# Side-chain changes at the interface between a nanobody and a cyclic nucleotide-binding domain protein

The surface covered by the binder joins the edges of helices to neighbouring loops, and presents a mixture of aromatic rings, proline and arginines. It belongs to a cyclic nucleotide-binding domain-containing protein from Prolixibacteraceae. The binder is a 126-residue nanobody that reaches this surface mainly through its third complementarity-determining region (CDR3). Every structure and binding outcome described here comes from computation rather than experiment.

Target sequence: MQRVRLILNRRFPFLGKNLLDEIEQHGLIQEVRVGDEILREGQTIKSFPLILEGSLRVVRTEKDGRELLLYLLNPGDVCSMALTCCMGQQQSNVNAIAEKDSLIVRIPVDLLDDWMMRFPEWKSFMMYAYRKRFDELLETIDAIAFLNLDERLERFFRSRFEATGEKLFHGKHQDIAYQLNTSREVVSRLLKKMEQRGMVKLSRNEVDFSALINAKA

Starting nanobody: QVQLVESGGGLVQAGDSLRLSCAASGRTSSNYAMGWFRQALGKEREFVAVINMNTGKTYYTDSVKGRFTISRDNAKNTVYLQMNSLKPEDTAVYYCARAEAYGDVFYVDYDNEKYWGQGTQVTVSS

A model of the two together, with the target as the first chain:
Amino acid sequence: MQRVRLILNRRFPFLGKNLLDEIEQHGLIQEVRVGDEILREGQTIKSFPLILEGSLRVVRTEKDGRELLLYLLNPGDVCSMALTCCMGQQQSNVNAIAEKDSLIVRIPVDLLDDWMMRFPEWKSFMMYAYRKRFDELLETIDAIAFLNLDERLERFFRSRFEATGEKLFHGKHQDIAYQLNTSREVVSRLLKKMEQRGMVKLSRNEVDFSALINAKA
Amino acid sequence: QVQLVESGGGLVQAGDSLRLSCAASGRTSSNYAMGWFRQALGKEREFVAVINMNTGKTYYTDSVKGRFTISRDNAKNTVYLQMNSLKPEDTAVYYCARAEAYGDVFYVDYDNEKYWGQGTQVTVSS
Repeated sequence: MQRVRLILNRRFPFLGKNLLDEIEQHGLIQEVRVGDEILREGQTIKSFPLILEGSLRVVRTEKDGRELLLYLLNPGDVCSMALTCCMGQQQSNVNAIAEKDSLIVRIPVDLLDDWMMRFPEWKSFMMYAYRKRFDELLETIDAIAFLNLDERLERFFRSRFEATGEKLFHGKHQDIAYQLNTSREVVSRLLKKMEQRGMVKLSRNEVDFSALINAKA
Repeated sequence: QVQLVESGGGLVQAGDSLRLSCAASGRTSSNYAMGWFRQALGKEREFVAVINMNTGKTYYTDSVKGRFTISRDNAKNTVYLQMNSLKPEDTAVYYCARAEAYGDVFYVDYDNEKYWGQGTQVTVSS
């Protein structure tokens, strides 16, 4: 207990004494080993972890056993999925698995509303944790979209040919970027790469993609 | 790459004052905090004080509250620790650290050396 208080002070120095006392009074200290499941998809959520040492991975699992990593929880993190649970969902949408041997504090979810009302620093911490996870998911979505962008760009030109019969696109790279939900810089870089491979020819406000249309997809 | 340079340490007598400074250089996020941690011989590094560089809000460990004051100079990305009424128990290497901040919350990466200065010795004799 004294060691846990020292770790809490180190990892969460922004939490006040009264909230740290609540964590020590109501939290269940748990040592977990690598590979241990802290939370399973479909499980009713009754507590949420604060990470003191080690690391947890938060994943979704496909039927074939492949894991999709959503994010890691490191020392000083809290699992913000508890917020979603308290807002009307009782079952977990994710698995939480120890990435390495870890020390966590499990906090009953029924304290969440009370602490949100009593401790402004807790409210700030929970909102930050949630926003951090949201930003990480947005970055993952962007990465997935960028990975397929060359296919989407080729499809963009083929679709215009199918619609108009033309093998030239008249417009700025920004116009293409807007339609593909990406940046002008990304489109320009990709078009230059395609030109170097002989797939298009670039001119002022014009992309000649006839080589793409004449080539097999 | 962020670099942190501490200065102002030394040998003083109990009851004296010292002022530490830490200048940060290099790329910074839009929201960050800076602070001071200390490590006495044979002990773990402990939190002393942090200031949110955007809001100016300060946090102190209980043992220094009322004696130490952290402040900032936004123009130079510099923080200061004014240490008054020093005690022999304050003897330690004082490290400057940079932390990611969001509102009143900040995260300290204890395992990544690039967020820490080299330290400055403060010795308080009785």

Residues are numbered sequentially along each chain, without an antibody numbering scheme. Each design alters the reference, meaning the best design so far, which is initially the starting nanobody.

## 1. Phenylalanine 106 to leucine

Phe106, in the binder's CDR3, rests against Pro13 and Phe14 in a target loop. When it becomes leucine, predicted binding holds, and the reference stays as it is. Leu106 keeps the contact with Phe14 but loses Pro13, which suggests that an aromatic ring is dispensable here.

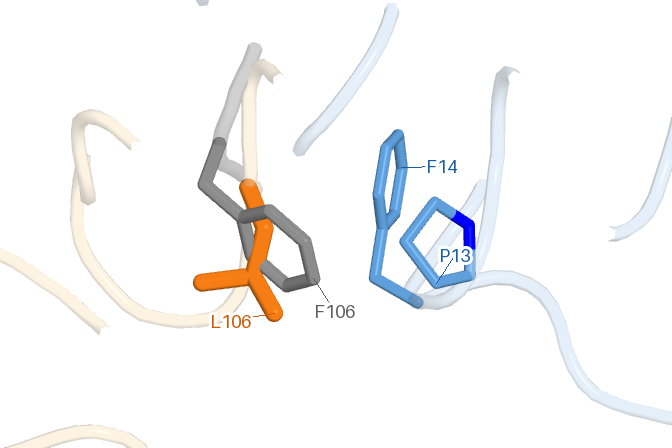
Phenylalanine 106 (gray) to leucine (orange), with target Pro13 and Phe14 in blue. Here and below, any dashes link polar atoms that lie close in one sampled model; the description keeps to bonds found in a majority of the models.

## 2. Valine 105 to phenylalanine

The binder's Val105 sits among target Phe14, Ser124, Phe125 and Tyr128. The computed outcome for phenylalanine, relative to the reference, is a loss. The variant yields no reliable bound pose, so its contacts are unknown, but a ring may be too large for the space that valine occupies.

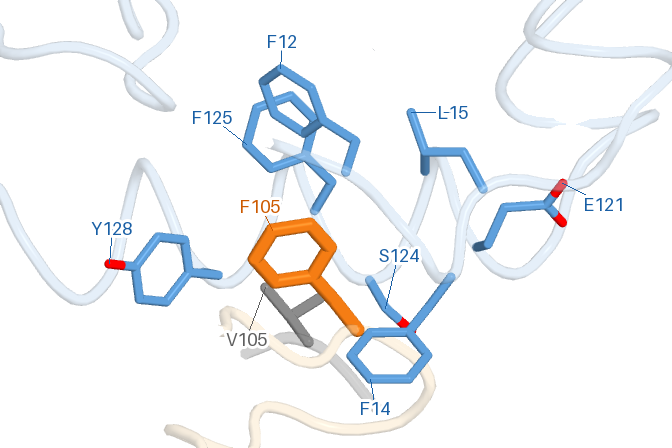
Valine 105 to phenylalanine, with target residues including Phe14, Ser124, Phe125 and Tyr128.

## 3. Valine 105 to isoleucine

Isoleucine adds a single carbon to the same valine, amid the target's aromatic rings. Once it is introduced, the modelled interaction weakens, and Val105 is retained. Again the binder cannot be placed with certainty. That both larger residues fare worse suggests a closely fitted site.

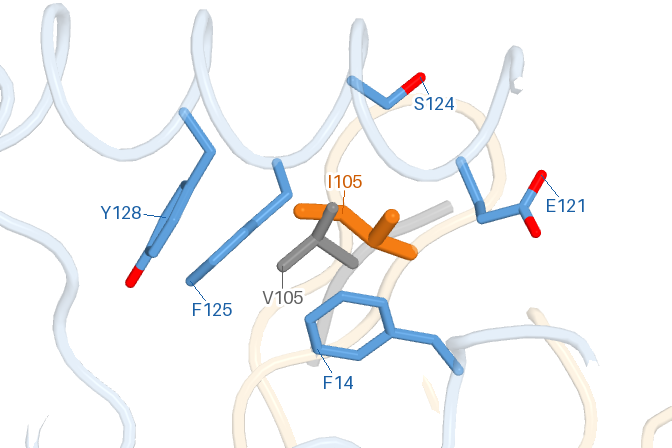
Valine 105 to isoleucine, with target Phe14, Glu121, Ser124, Phe125 and Tyr128.

## 4. Aspartate 104 to lysine

Asp104 in CDR3 only grazes target Phe14 and Ser124, and lysine reverses its charge. The predicted effect on binding is a reduction, so aspartate stays. No dependable pose emerges, and the slight original contacts do not explain the result. Aspartate may support the loop's shape, or added positive charge may suit this arginine-bearing surface poorly.

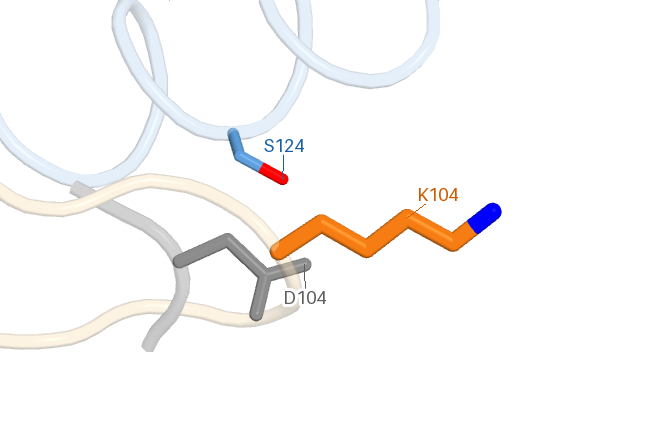
Aspartate 104 to lysine, with target Ser124.

## 5. Phenylalanine 106 to arginine

This design puts arginine in place of the binder ring that lies against target Pro13 and Phe14. In the model, the variant seems to bind less strongly than the reference, and it is set aside. Its placement is uncertain, but a charged group would plausibly pay to shed water beside these nonpolar residues.

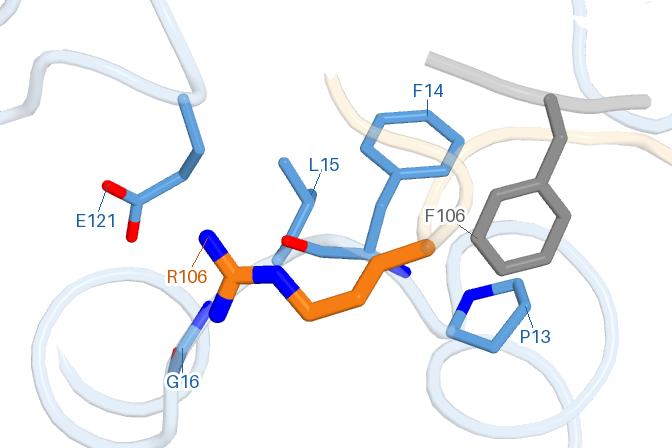
Phenylalanine 106 to arginine, laid onto the earlier design's pose, with target Pro13, Phe14, Leu15, Gly16 and Glu121.

## 6. Phenylalanine 106 to valine

Valine offers target Pro13 and Phe14 a short, branched side chain in place of Phe106. The expected effect on affinity is beneficial, and this design becomes the reference.

Val106 touches only Pro13, but its neighbours gain contacts. Binder Tyr107 meets target Phe12, while binder Val108 rests on Pro13 and forms a backbone-to-backbone hydrogen bond with target Arg11. In exchange, binder Tyr102 loses its hydrogen bond to target Arg131, and Val105 and Tyr107 lose contact with target Phe125. The smaller residue probably lets CDR3 settle more closely along the target loop.

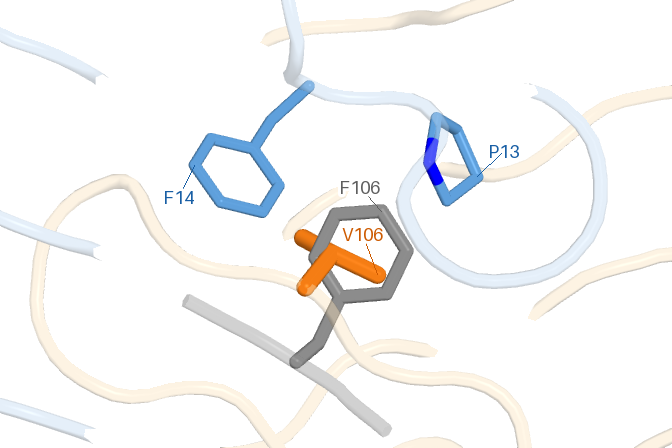
Phenylalanine 106 to valine, with target Pro13 and Phe14.

## 7. Valine 108 to glycine

Binder Val108 now lies against target Arg11 and Pro13, besides making its backbone hydrogen bond. With glycine in its place, predicted binding worsens greatly, and valine is kept. No well-defined complex results. Glycine could in principle make the same bond, so the loss probably reflects missing side-chain packing, a more flexible loop, or both.

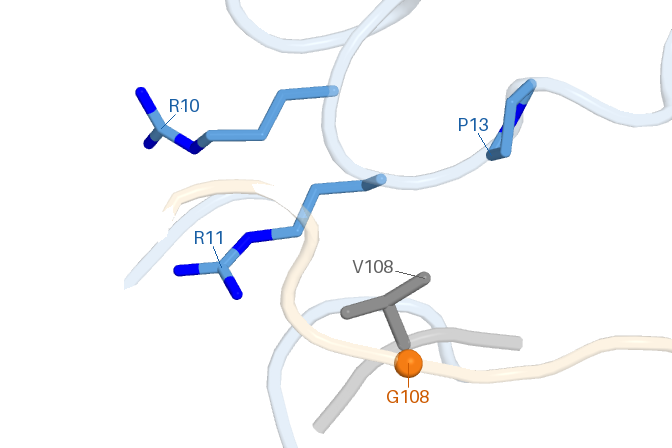
Valine 108 to glycine, with target Arg10, Arg11 and Pro13.

## 8. Valine 106 to threonine

Threonine preserves the shape of binder Val106, which touches target Pro13, but exchanges a methyl group for a hydroxyl. The computed outcome against the reference is a large loss, and the change is dropped. There is no trustworthy pose to inspect, although the similarity in size points to polarity as the cause: a buried hydroxyl is costly without a hydrogen-bonding partner.

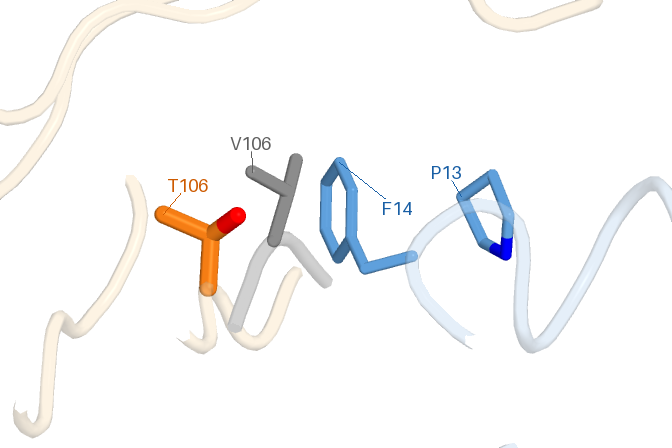
Valine 106 to threonine, with target Pro13 and Phe14.

## 9. Tyrosine 110 to threonine

Tyr110 in CDR3 lies against target Arg10 and Arg11 and hydrogen-bonds to the Arg10 backbone. Once threonine is introduced, the modelled interaction persists at about the same strength, leaving the reference unchanged. Thr110 touches both arginines and hydrogen-bonds to Arg11, while the backbone of binder Arg45 gains a bond to Arg10. These gains may offset the loss of the tyrosine.

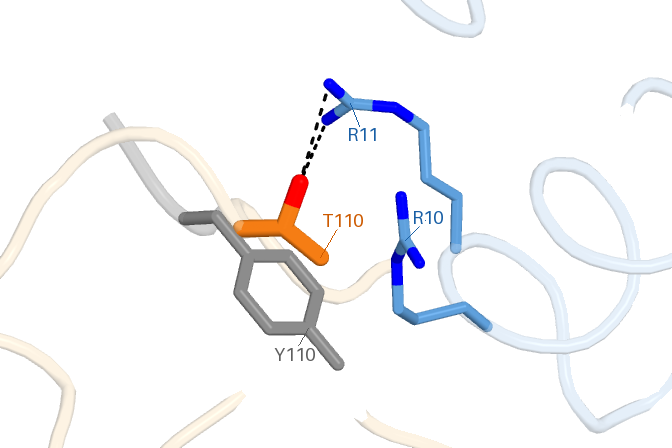
Tyrosine 110 to threonine, with target Arg10 and Arg11.

## 10. Tyrosine 110 to aspartate

Aspartate replaces the same tyrosine beside target Arg10 and Arg11. Judged against the reference, the predicted effect is an improvement, and the change is carried forward with Val106. Asp110 keeps contact with both arginines and forms salt bridges to them. The backbone bond from binder Arg45 appears again, but since it also accompanies threonine, complementary charge is the likelier source of the gain.

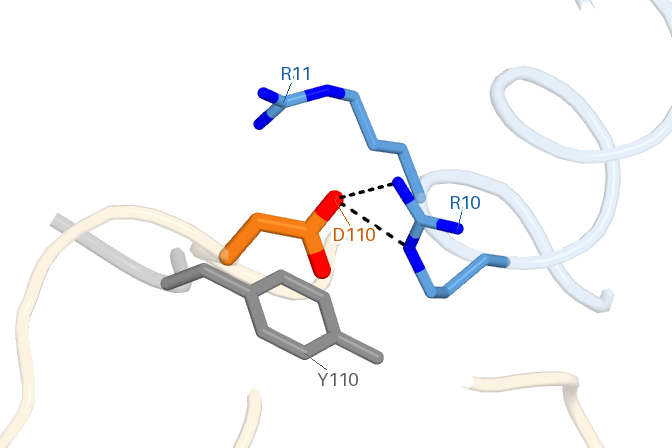
Tyrosine 110 to aspartate, with target Arg10 and Arg11.

## 11. Tyrosine 102 to valine

Binder Tyr102 leans on Tyr128 and Arg131 in a target helix. The valine variant is predicted to bind about as strongly as the reference and is not adopted. Val102 retains Tyr128 but no longer reaches Arg131, implying that the latter contact contributes little.

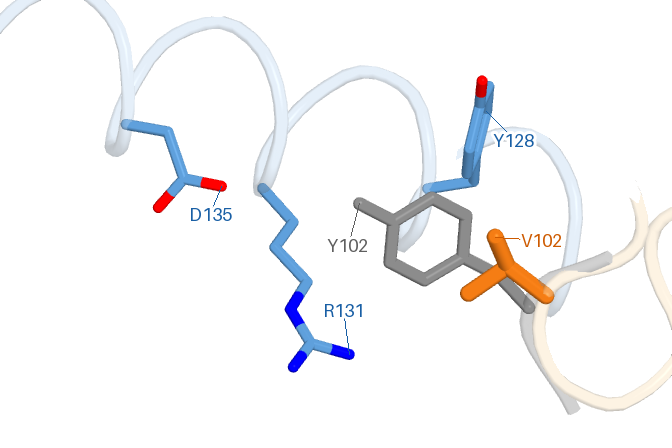
Tyrosine 102 to valine, with target Tyr128, Arg131 and Asp135.

## 12. Valine 106 to proline

Proline replaces binder Val106 at its contact with target Pro13. The expected effect on affinity is severely detrimental, so valine remains. The model finds no convincing bound arrangement. Although nonpolar, proline restricts the backbone and removes an amide hydrogen, either of which could disturb the conformation of CDR3.

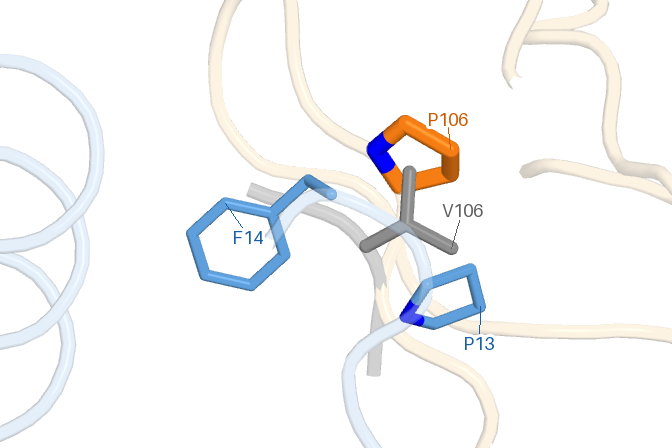
Valine 106 to proline, laid onto the earlier design's pose, with target Pro13 and Phe14.

## 13. Tyrosine 59 to phenylalanine

Tyr59, in the binder's CDR2, contacts target Phe14, and phenylalanine removes its hydroxyl. Predicted binding holds, and the reference keeps tyrosine. Phe59 touches both Pro13 and Phe14 of the target, consistent with the ring supplying the useful contact.

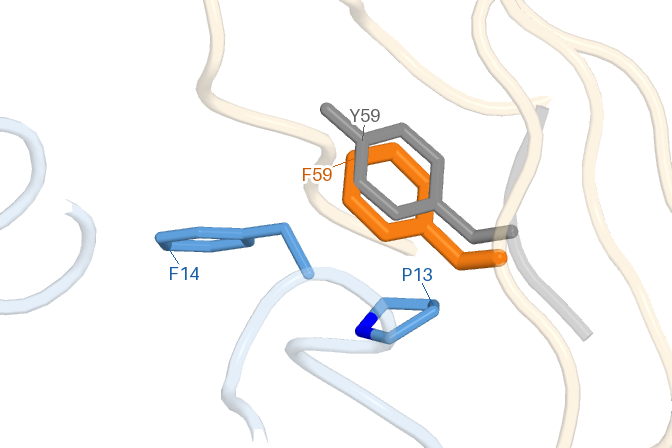
Tyrosine 59 to phenylalanine, with target Pro13 and Phe14.

## 14. Tyrosine 107 to isoleucine

In the reference, binder Tyr107 meets target Phe12 and hydrogen-bonds to the backbone of target Pro75. The computed outcome for isoleucine is a gain, making this design the reference. Ile107 keeps Phe12 and adds target Tyr128, although the bond to Pro75 disappears, as does one between binder Glu100 and Tyr128. A better nonpolar fit between the rings appears to outweigh these losses.

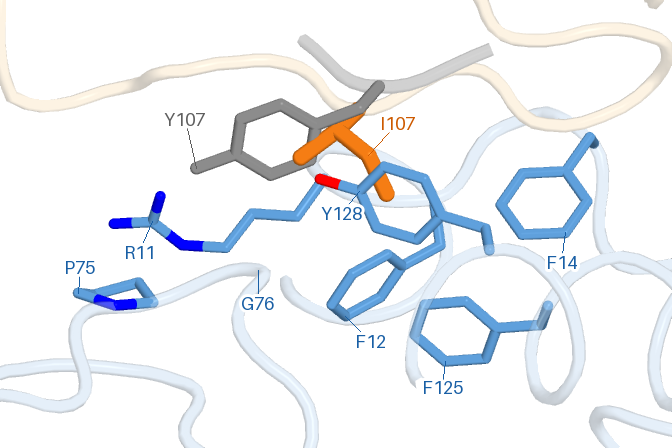
Tyrosine 107 to isoleucine, with target residues including Phe12, Pro75, Phe125 and Tyr128.

## What the target asks of a binder

Design 14 is the best overall. It combines Val106, Ile107 and Asp110, and is predicted to bind far better than the starting nanobody, with a well-defined interface.

Final nanobody: QVQLVESGGGLVQAGDSLRLSCAASGRTSSNYAMGWFRQALGKEREFVAVINMNTGKTYYTDSVKGRFTISRDNAKNTVYLQMNSLKPEDTAVYYCARAEAYGDVVIVDDDNEKYWGQGTQVTVSS

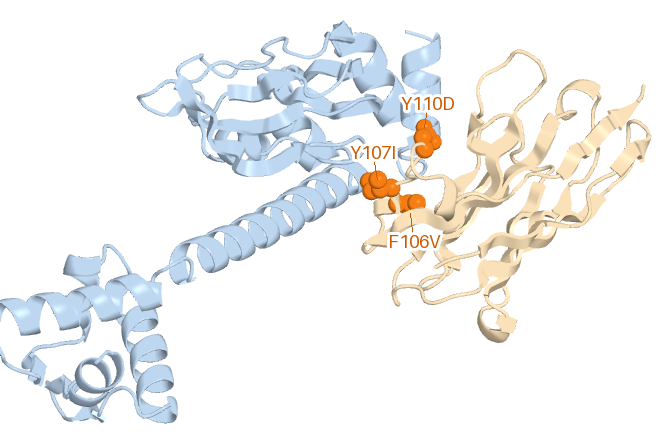
The final complex, with the target in pale blue, the binder in pale orange and the side chains that differ from the start as orange spheres.

The predictions favor a run of compact, branched, nonpolar side chains at binder positions 105 to 108. Val105 and Ile107 fit against the target's aromatic cluster, Val106 and Val108 cover target Pro13, and the Val108 backbone pairs with that of target Arg11. Beside this patch they favor negative charge, with binder Asp110 bridging to target Arg10 and Arg11. Binder Glu44 and Asp111 also form salt bridges with target arginines in the final model, although neither is tested by a change.

Binder positions 59 and 102 appear more tolerant, accepting phenylalanine and valine respectively without clear gain. The predictions argue against enlarging Val105, placing a charged residue, a polar residue or proline at 106, removing the side chain at 108, or replacing Asp104 with lysine.